# A minibinder against DNA polymerase III subunit epsilon

A cysteine lies in a loop of Corynebacterium DNA polymerase III subunit epsilon, among an aspartate, a leucine and two arginines. That loop is part of the site addressed here by a 90-residue, three-helix minibinder.

Target sequence: MSNGNHHLSREERRARRQAELERAPFVVATVQTSGIHPASARMVAIDLATFTPSGELDEHVHHVLNPKADPGPPHLHGLSKEEVAAAPTFAGVAKSICRMIDGRTLITFDMALTWGFIVSESKRAIAHNRRAHAPKQRRRRGGKRNRSNFGHVPKPVALIDMLTTVRRTGATIEDERLRGVARQWGLFDGSPQASRERASVPEAEFSFESTQLTWDLYAAIENPVSYKAEELKADRCGLQRTVLRVDAAQADAAAENPGAYQPGGSLQPGMEVVLTPQIELPDTEIIQAAIDAGLSYSEKLGRGSSLVICNHTQDLKGKAMHAQRKNIPLMADTAFVELARQAATAAEN

Starting binder: MAFLDGLPPKERQREFSAYARGLIRRVEQALRDWAPDEVLRALLQEVKDARRAARWVFDTDEDDDEDARYARDYYDYILHAARNQLLDAL

A model of the two together, with the target as the first chain:
């Protein structure tokens, strides 16, 4: 029961909302889904918790959702068909989700997936609402009273990707699932497996634990990877991804290329980096580290290439073999990211 | 990925893409069906191998091949997601 909002002026409502956002500027989201692809699978639960800057829980909202479609395997998300069938649709709770996310920093463990599902479901809800009101909307299109408010995609001020963040620490990650990462950071003392036995744990409890672990991981690690929503685009499967590799390959060099990297030395602005297939980190993470350090990225190996990223030292093939023949140094992906971070920090000072 | 050996680069990319899409569907179906651990472990190995293959299948020197560059990033991510769901089920 929110009587205050109905009696407040527009300016008073904005001030109250601003105070809410200042008190708890962070929101963590966990989703449960029917499958892997945001474009074709559906969200069956979302868990949202807001936090103060000191890490105190402010508000917690949890929704089970009826996708009006196959909810997927209950042993992975913990929801029965009966629970899903009794739940509201995403459209029915979209305003609650937007209220939790709008104007806050959205923290996720796996941003491309979690934000991908939030965006995909929001767009479905908007399209549904527009279709459901089409007859009324047509009658009113000539009138000035018509407001085309069918909802919106939530508007976080920034998105945090904790999986990418942990990858950039330089640590060897043995299990890249949330509970595997959390255990490696000393934040979780259980099995990282969502075994069939754990599928009987109530979904809301499991999801809230995931939300808490994601916050704990955020609080434990410095320099979180942050994006603006405008930097992201849905791929063919609905994952929200950057276009960094394409943009970096086409960008003008920020500085003149000083030549080949000297092993044991620091990275210098304008050095040109080339990747090989023999890497474990995502290409975009390596490329982002290069750009942050003032380096250039090239798809092609050339005589002007400064270093080549390759995790192999023997039986070299392709670009790595040609780099060795040209006396262009090779560097492992994790070593490069650490060195690039050092170079980026030095440049700031 | 022996079935890709000897193919021209564009044919390798097409054949790999068809295979990878089929693999993702098989993973989703196996998870939906509560497949036995043996089936899930075999799929996990296929996913690991496919993720590794995607990086070299789409690694090209051609600057104008925007589709290959996009596909490299896409398959790397989606096969990683499939890997994690298989691990959660095991």
């Amino acid at each position: 029961m929110s009587n205050g909002n109905h009696h407040l002026s527009r300016e008073e409502r904005r001030a109250r909302r601003q105070a809410e956002l200042e008190r708890a500027p962070f929101v963590v989201a966990t989703v449960q889904t029917s499958g892997i692809h945001p474009a074709s699978a559906r969200m069956v639960a979302i868990d949202l918790a807001t936090f103060t800057p000191s890490g105190e829980l402010d508000e917690h909202v949890h929704h089970v959702l009826n996708p009006k479609a196959d909810p997927g395997p209950p042993h992975l998300h913990g929801l029965s068909k009966e629970e899903v069938a009794a739940a509201p649709t995403f459209a029915g709770v979209a305003k609650s989700i937007c209220r939790m996310i709008d104007g806050r920093t959205l923290i996720t463990f796996d941003m491309a997936l979690t934000w991908g599902f939030i965006v995909s479901e929001s767009k479905r809800a908007i399209a549904h609402n527009r279709r459901a009101h089409a007859p009324k909307q047509r009658r009113r299109r000539g009138g000035k009273r018509n407001r085309s408010n069918f909802g919106h995609v939530p508007k976080p001020v920034a998105l945090i990707d904790m999986l990418t963040t942990v990858r950039r620490t330089g640590a060897t990650i043995e299990d890249e699932r949330l509970r595997g990462v959390a255990r490696q950071w000393g934040l979780f003392d259980g099995s990282p497996q969502a075994s069939r036995e754990r599928a009987s744990v109530p979904e809301a409890e499991f999801s809230f634990e995931s939300t808490q672990l994601t916050w704990d991981l955020y609080a434990a690690i410095e320099n979180p990877v942050s994006y603006k929503a405008e930097e992201l685009k849905a791929d063919r499967c609905g994952l929200q991804r950057t276009v960094l590799r394409v943009d970096a390959a086409q960008a003008d060099a920020a500085a003149e290329n000083p030549g080949a990297y000297q092993p044991g030395g620091s990275l210098q602005p304008g050095m040109e980096v080339v990747l090989t297939p023999q890497i474990e980190l995502p290409d975009t993470e390596i490329i982002q580290a290069a750009i942050d350090a003032g380096l250039s990225y090239s798809e092609k190996l050339g005589r002007g290439s400064s270093l080549v990223i390759c995790n192999h030292t023997q039986d070299l093939k392709g670009k790595a073999m040609h780099a060795q023949r040209k006396n262009i140094p090779l560097m492992a992906d994790t070593a490069f990211v650490e060195l690039a971070r050092q170079a980026a920090t030095a440049a700031e000072n | 990925m022996a079935f890709l050996d000897g193919l021209p680069p564009k044919e390798r990319q097409r054949e790999f893409s068809a295979y990878a899409r089929g693999l993702i569907r098989r993973v989703e179906q196996a998870l939906r069906d509560w497949a036995p651990d043996e089936v899930l472990r075999a799929l996990l190995q296929e996913v690991k191998d496919a993720r590794r293959a995607a990086r070299w299948v789409f690694d090209t020197d051609e600057d104008d091949d925007e589709d290959a560059r996009y596909a490299r990033d896409y398959y790397d991510y989606i096969l990683h997601a499939a890997r994690n769901q298989l691990l959660d089920a095991l």

All structures and binding effects described here are inferred by computation, not observed in experiments. Each candidate is compared with its parent, the best design so far.

## The outer polar contacts

The first candidate carries R32N and L87F. Binder R32 forms a salt bridge with target D70, while L87 rests against target R177 and makes a backbone hydrogen bond to it. Computed binding goes down sharply. No reliable pose emerges, so the lost charge and the bulkier ring are only possible causes.

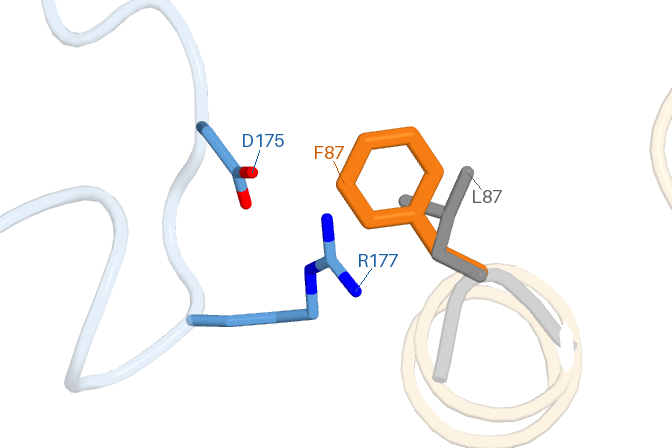
L87F near target D175 and R177, overlaid on the parent's pose, with the old side chain gray, the new one orange and target residues blue. These views use one predicted model apiece and draw its polar contacts as dashes; only those that persist from model to model count as bonds in the text.

D37A changes a residue with no stable contact, and R55K one that lies against target P277 and hydrogen-bonds to the backbone of I279 and E280. The candidate scores far below the parent, again without a dependable pose. Lysine may be unable to reproduce arginine's spread of hydrogen bonds.

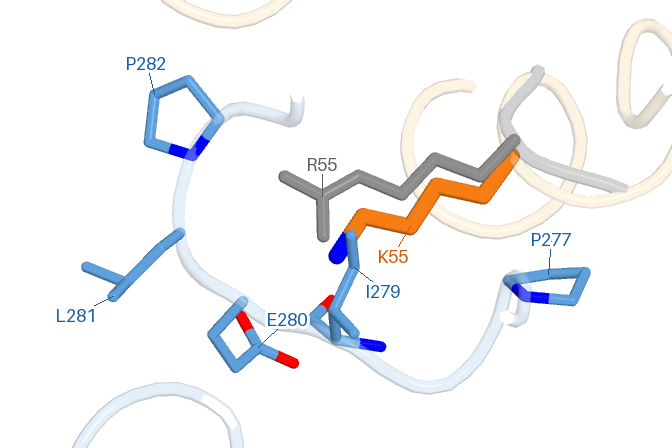
R55K overlaid on the parent's pose, near target P277, I279 and E280.

## Helix 3 and the cysteine loop

W56E replaces a ring resting on target P277, and I78L alters a side chain against target I36 and H37. Predicted affinity is higher, and both edits enter the parent. E56 keeps the proline contact and hydrogen-bonds to target Q278, while L78 only grazes target I36, which binder A81 now meets. The added contacts may outweigh a lost hydrogen bond between binder W34 and target H75.

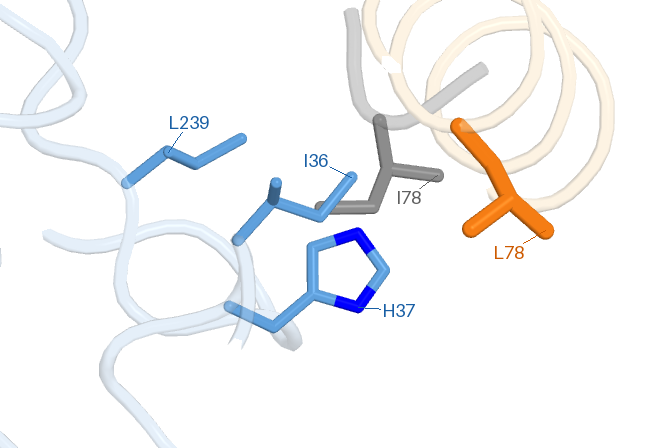
I78L beside target I36, H37 and L239.

Y74D comes with D88L. Binder Y74 touches target H37 and C237, while D88 pairs with target R177 and touches A194. The modelled interaction gets weaker. In a shifted pose, D74 pairs with target R241 and the L88 backbone bonds to target R198. These gains probably fail to repay the lost ring packing and R177 salt bridge.

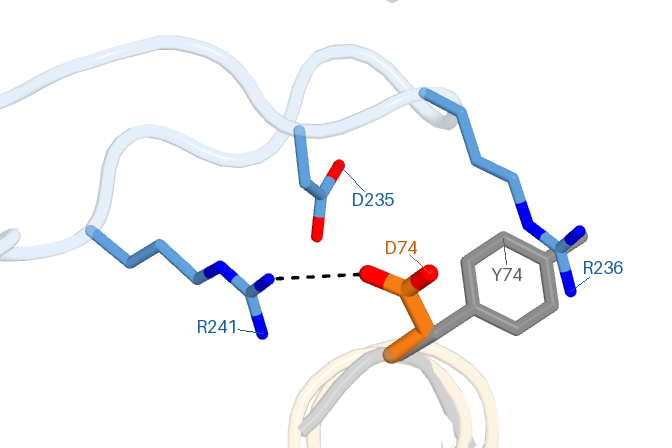
Y74D near target D235, R236 and R241, with the parent overlaid on the new pose.

Y70E and Y74I remove two rings from target C237, the first also touching R236 and the second H37. Together they are predicted to boost binding, and both are kept. E70 forms a salt bridge with target R236, and I74 fits against target D235, R236 and C237. Charge pairing beside a compact hydrophobic residue plausibly suits this loop, although contacts also change elsewhere.

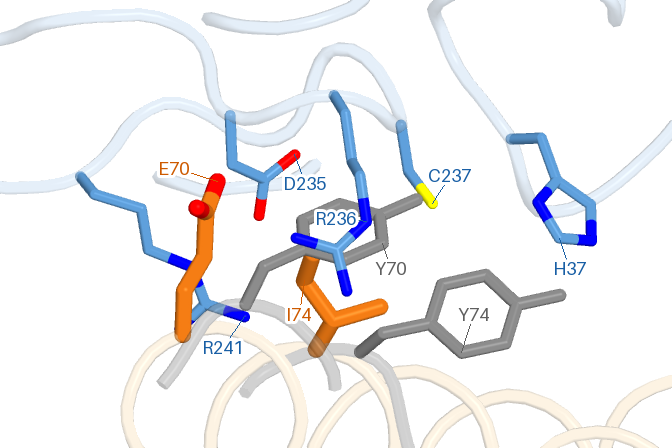
Y74I and Y70E with target H37, D235, R236 and C237.

At the same positions, E70R reverses the charge facing target R236, and I74H puts a polar ring against the loop. Computed binding goes down, so the parent stands. R70 merely brushes target V246, while H74 hydrogen-bonds to target D235 and touches C237. The broken salt bridge and reduced packing are both likely costs.

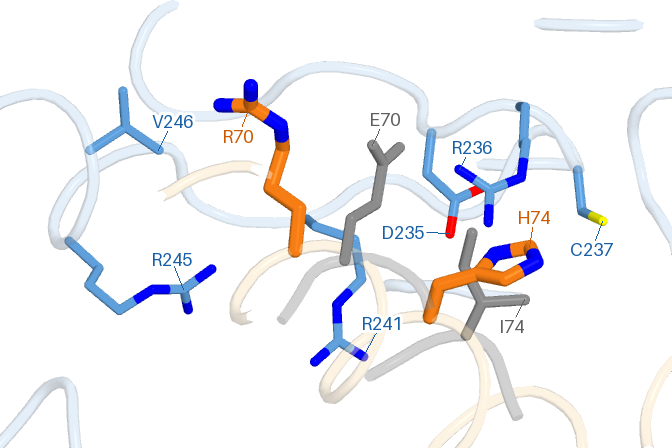
I74H and E70R with target D235, R236, C237 and V246.

The next candidate combines R21E, at a position without a lasting contact, and Y77I, where tyrosine hydrogen-bonds to target D110 and touches L113 and L239. It scores above the parent and replaces it. E21 hydrogen-bonds to target H37, I77 nestles among target A112, L113, L239 and R241, and binder I24 and E28 engage target I36. A smaller aliphatic residue may fit this largely nonpolar patch better, though either edit could be responsible.

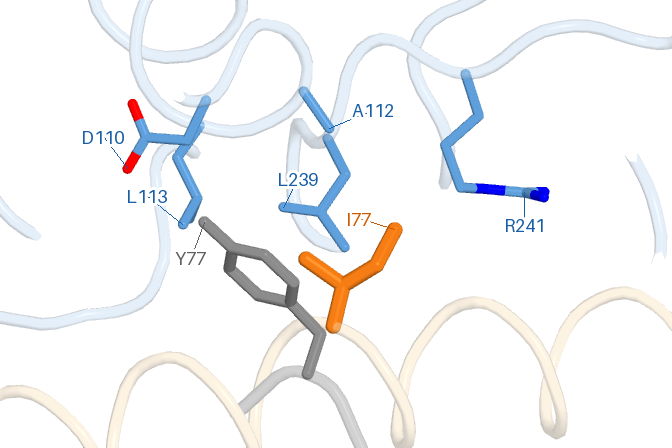
Y77I among target D110, A112, L113, L239 and R241.

## The flanks and middle of the helical face

E28G removes a side chain that touches target I36 and bonds to its backbone, while N84D alters one lying against target R177. Predicted affinity is essentially unchanged, and the parent stays. G28 has no stable partner, and D84 touches the arginine without a salt bridge. A new pairing of binder D37 with target R196 may offset the loss.

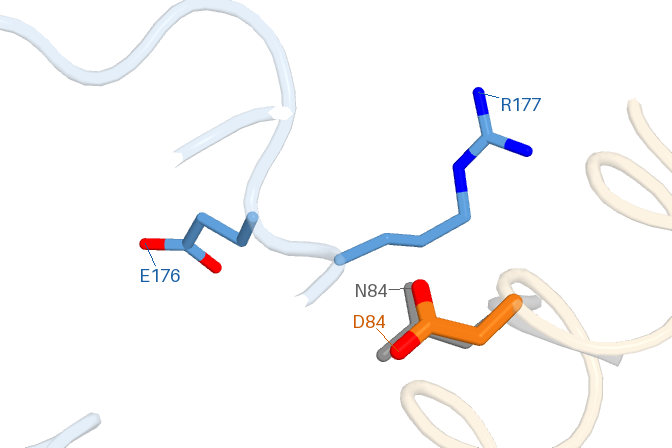
N84D beside target E176 and R177.

W34D and Q85S shrink residues that rest on target H75 and on target I36 and L76, respectively. Computed binding holds level, and neither is kept. D34 retains the histidine contact and pairs with target R196, whereas S85 hardly reaches its neighbours. Gain and loss may cancel.

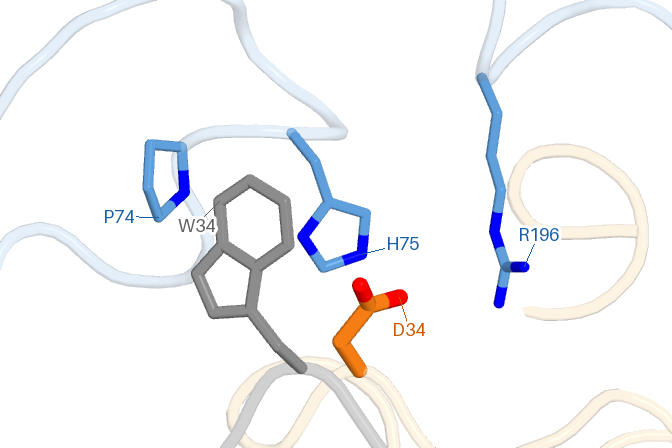
W34D with target P74, H75 and R196.

A71M lengthens a residue that skims target R236, and I74Y returns a ring where isoleucine meets target D235, R236, C237 and L239. The modelled interaction gets much weaker. M71 lies against target R236 and Y74 against target H37 and C237, but binder E21, D73 and Y75 each lose a polar contact. Tyrosine may fit the loop less closely than isoleucine, although methionine could share the blame.

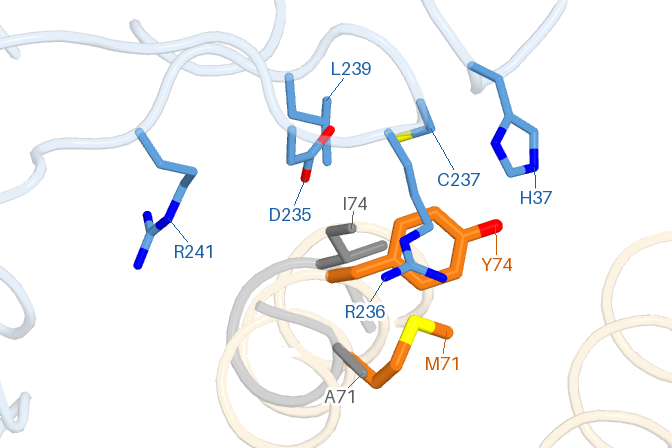
I74Y and A71M with target H37, R236, C237 and L239.

L31E changes a residue against target L76, and D88H one that pairs with target R177, touches A194 and shares a backbone hydrogen bond with S195. The candidate scores level with the parent, which stays. E31 keeps its contact and adds a backbone bond to target H75. H88 trades the salt bridge for packing against target L76, S195 and F206, perhaps an even exchange.

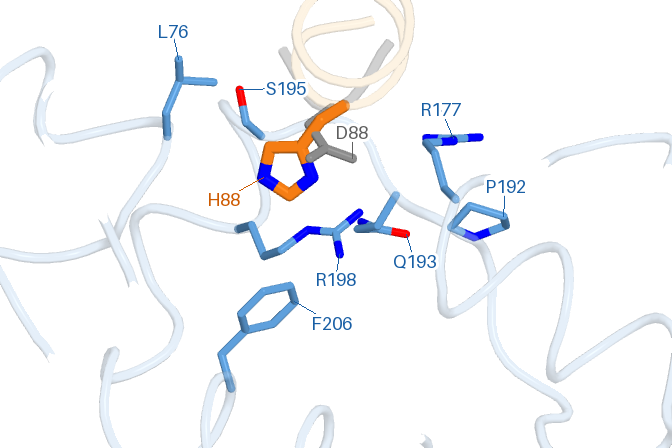
D88H among target L76, R177, S195 and F206.

Y75V replaces a tyrosine hydrogen-bonded to target R236, and I77Y enlarges the residue seated among target A112, L113, L239 and R241. Predicted affinity is far lower. V75 makes no lasting contact, Y77 meets target I36, L113 and L239, and binder E21, E28 and R55 lose hydrogen bonds. The ring may disturb how the binder sits, but the missing Y75 bond could also matter.

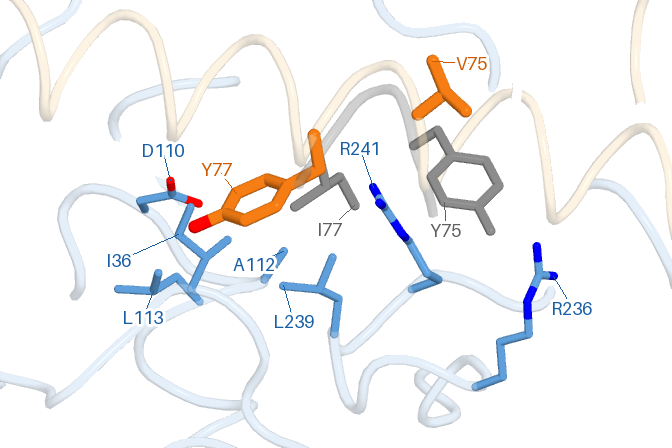
I77Y and Y75V with target I36, L113, R236 and L239.

## The binder's loops and C-terminal end

E62R reverses a charge that grazes target E299 and K300, and Q85H changes a contact with target I36 and L76. The modelled interaction is about as strong as before, and neither edit is adopted. R62 finds no regular partner and H85 keeps both neighbours, suggesting that little of importance changes.

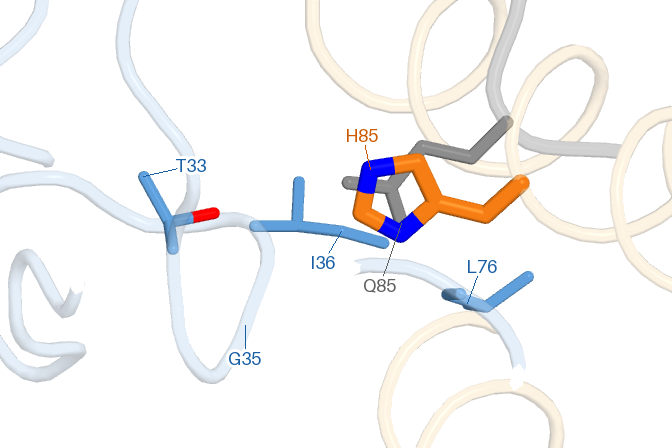
Q85H beside target T33, G35, I36 and L76.

A35M and E62I alter two loop residues, the first without a stable contact and the second just reaching target E299 and K300. Computed binding scarcely moves, leaving the parent in place. Neither new side chain engages the target consistently, which probably explains the result.

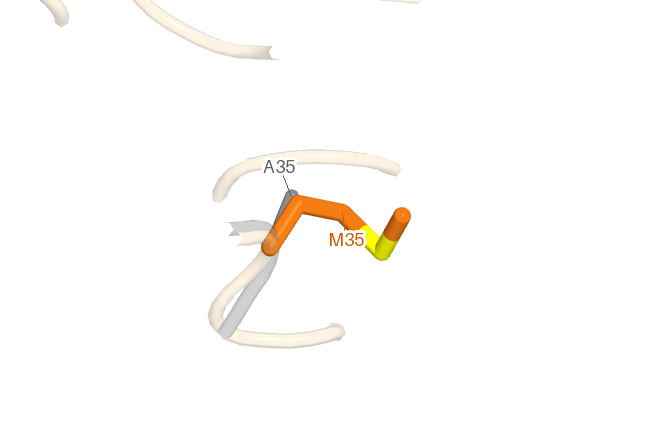
A35M with the parent overlaid on the new pose and no target residue near enough to draw.

D63R affects another residue brushing target E299 and K300, and L87I the leucine against target R177. Predicted affinity stays about the same, so the parent is retained. R63 bonds to the backbone of target A249, while I87 still touches target R177 but loses its backbone bond. These changes may balance.

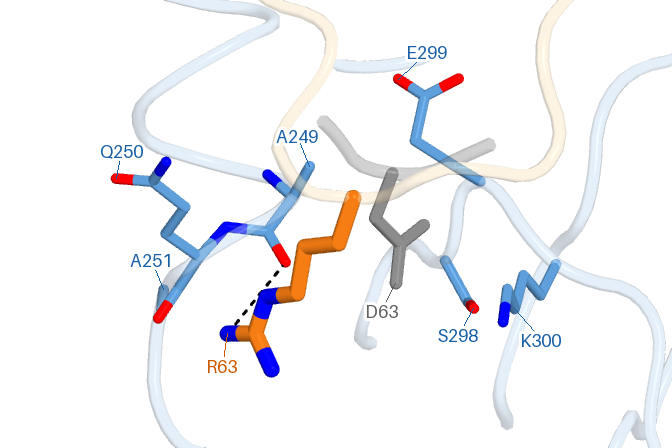
D63R near target A249, E299 and K300.

## The whole interface

The best design carries R21E, W56E, Y70E, Y74I, Y77I and I78L, and its predicted affinity is far higher than that of the start.

Final binder: MAFLDGLPPKERQREFSAYAEGLIRRVEQALRDWAPDEVLRALLQEVKDARRAAREVFDTDEDDDEDAREARDIYDILLHAARNQLLDAL

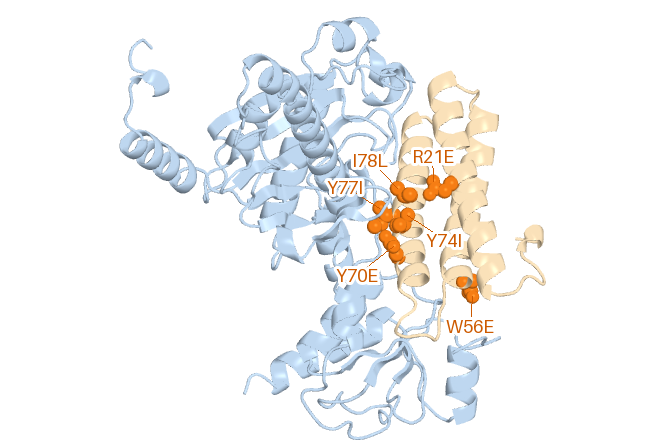
The final complex, with the target pale blue, the binder pale orange and side chains that differ from the start as orange spheres.

The predictions favor an interface centred on helix 3, with compact hydrophobic side chains at binder position 74, against the target's C237 loop, and position 77, against target A112, L113 and L239. Around them, they favor binder E70 and Y75 near target R236, E21 bonding to target H37, R32 facing target D70, and R55 reaching the backbone of target I279. Because edits come in pairs, each individual preference remains an inference.

Candidates with tyrosine at binder position 74 or 77, aspartate or histidine at 74, arginine at 70, or the edits R32N or R55K are predicted to bind more weakly, so these choices are best avoided. Binder loop positions 34, 35, 62 and 63, along with 84 and 85, accept the substitutions tried with little computed effect.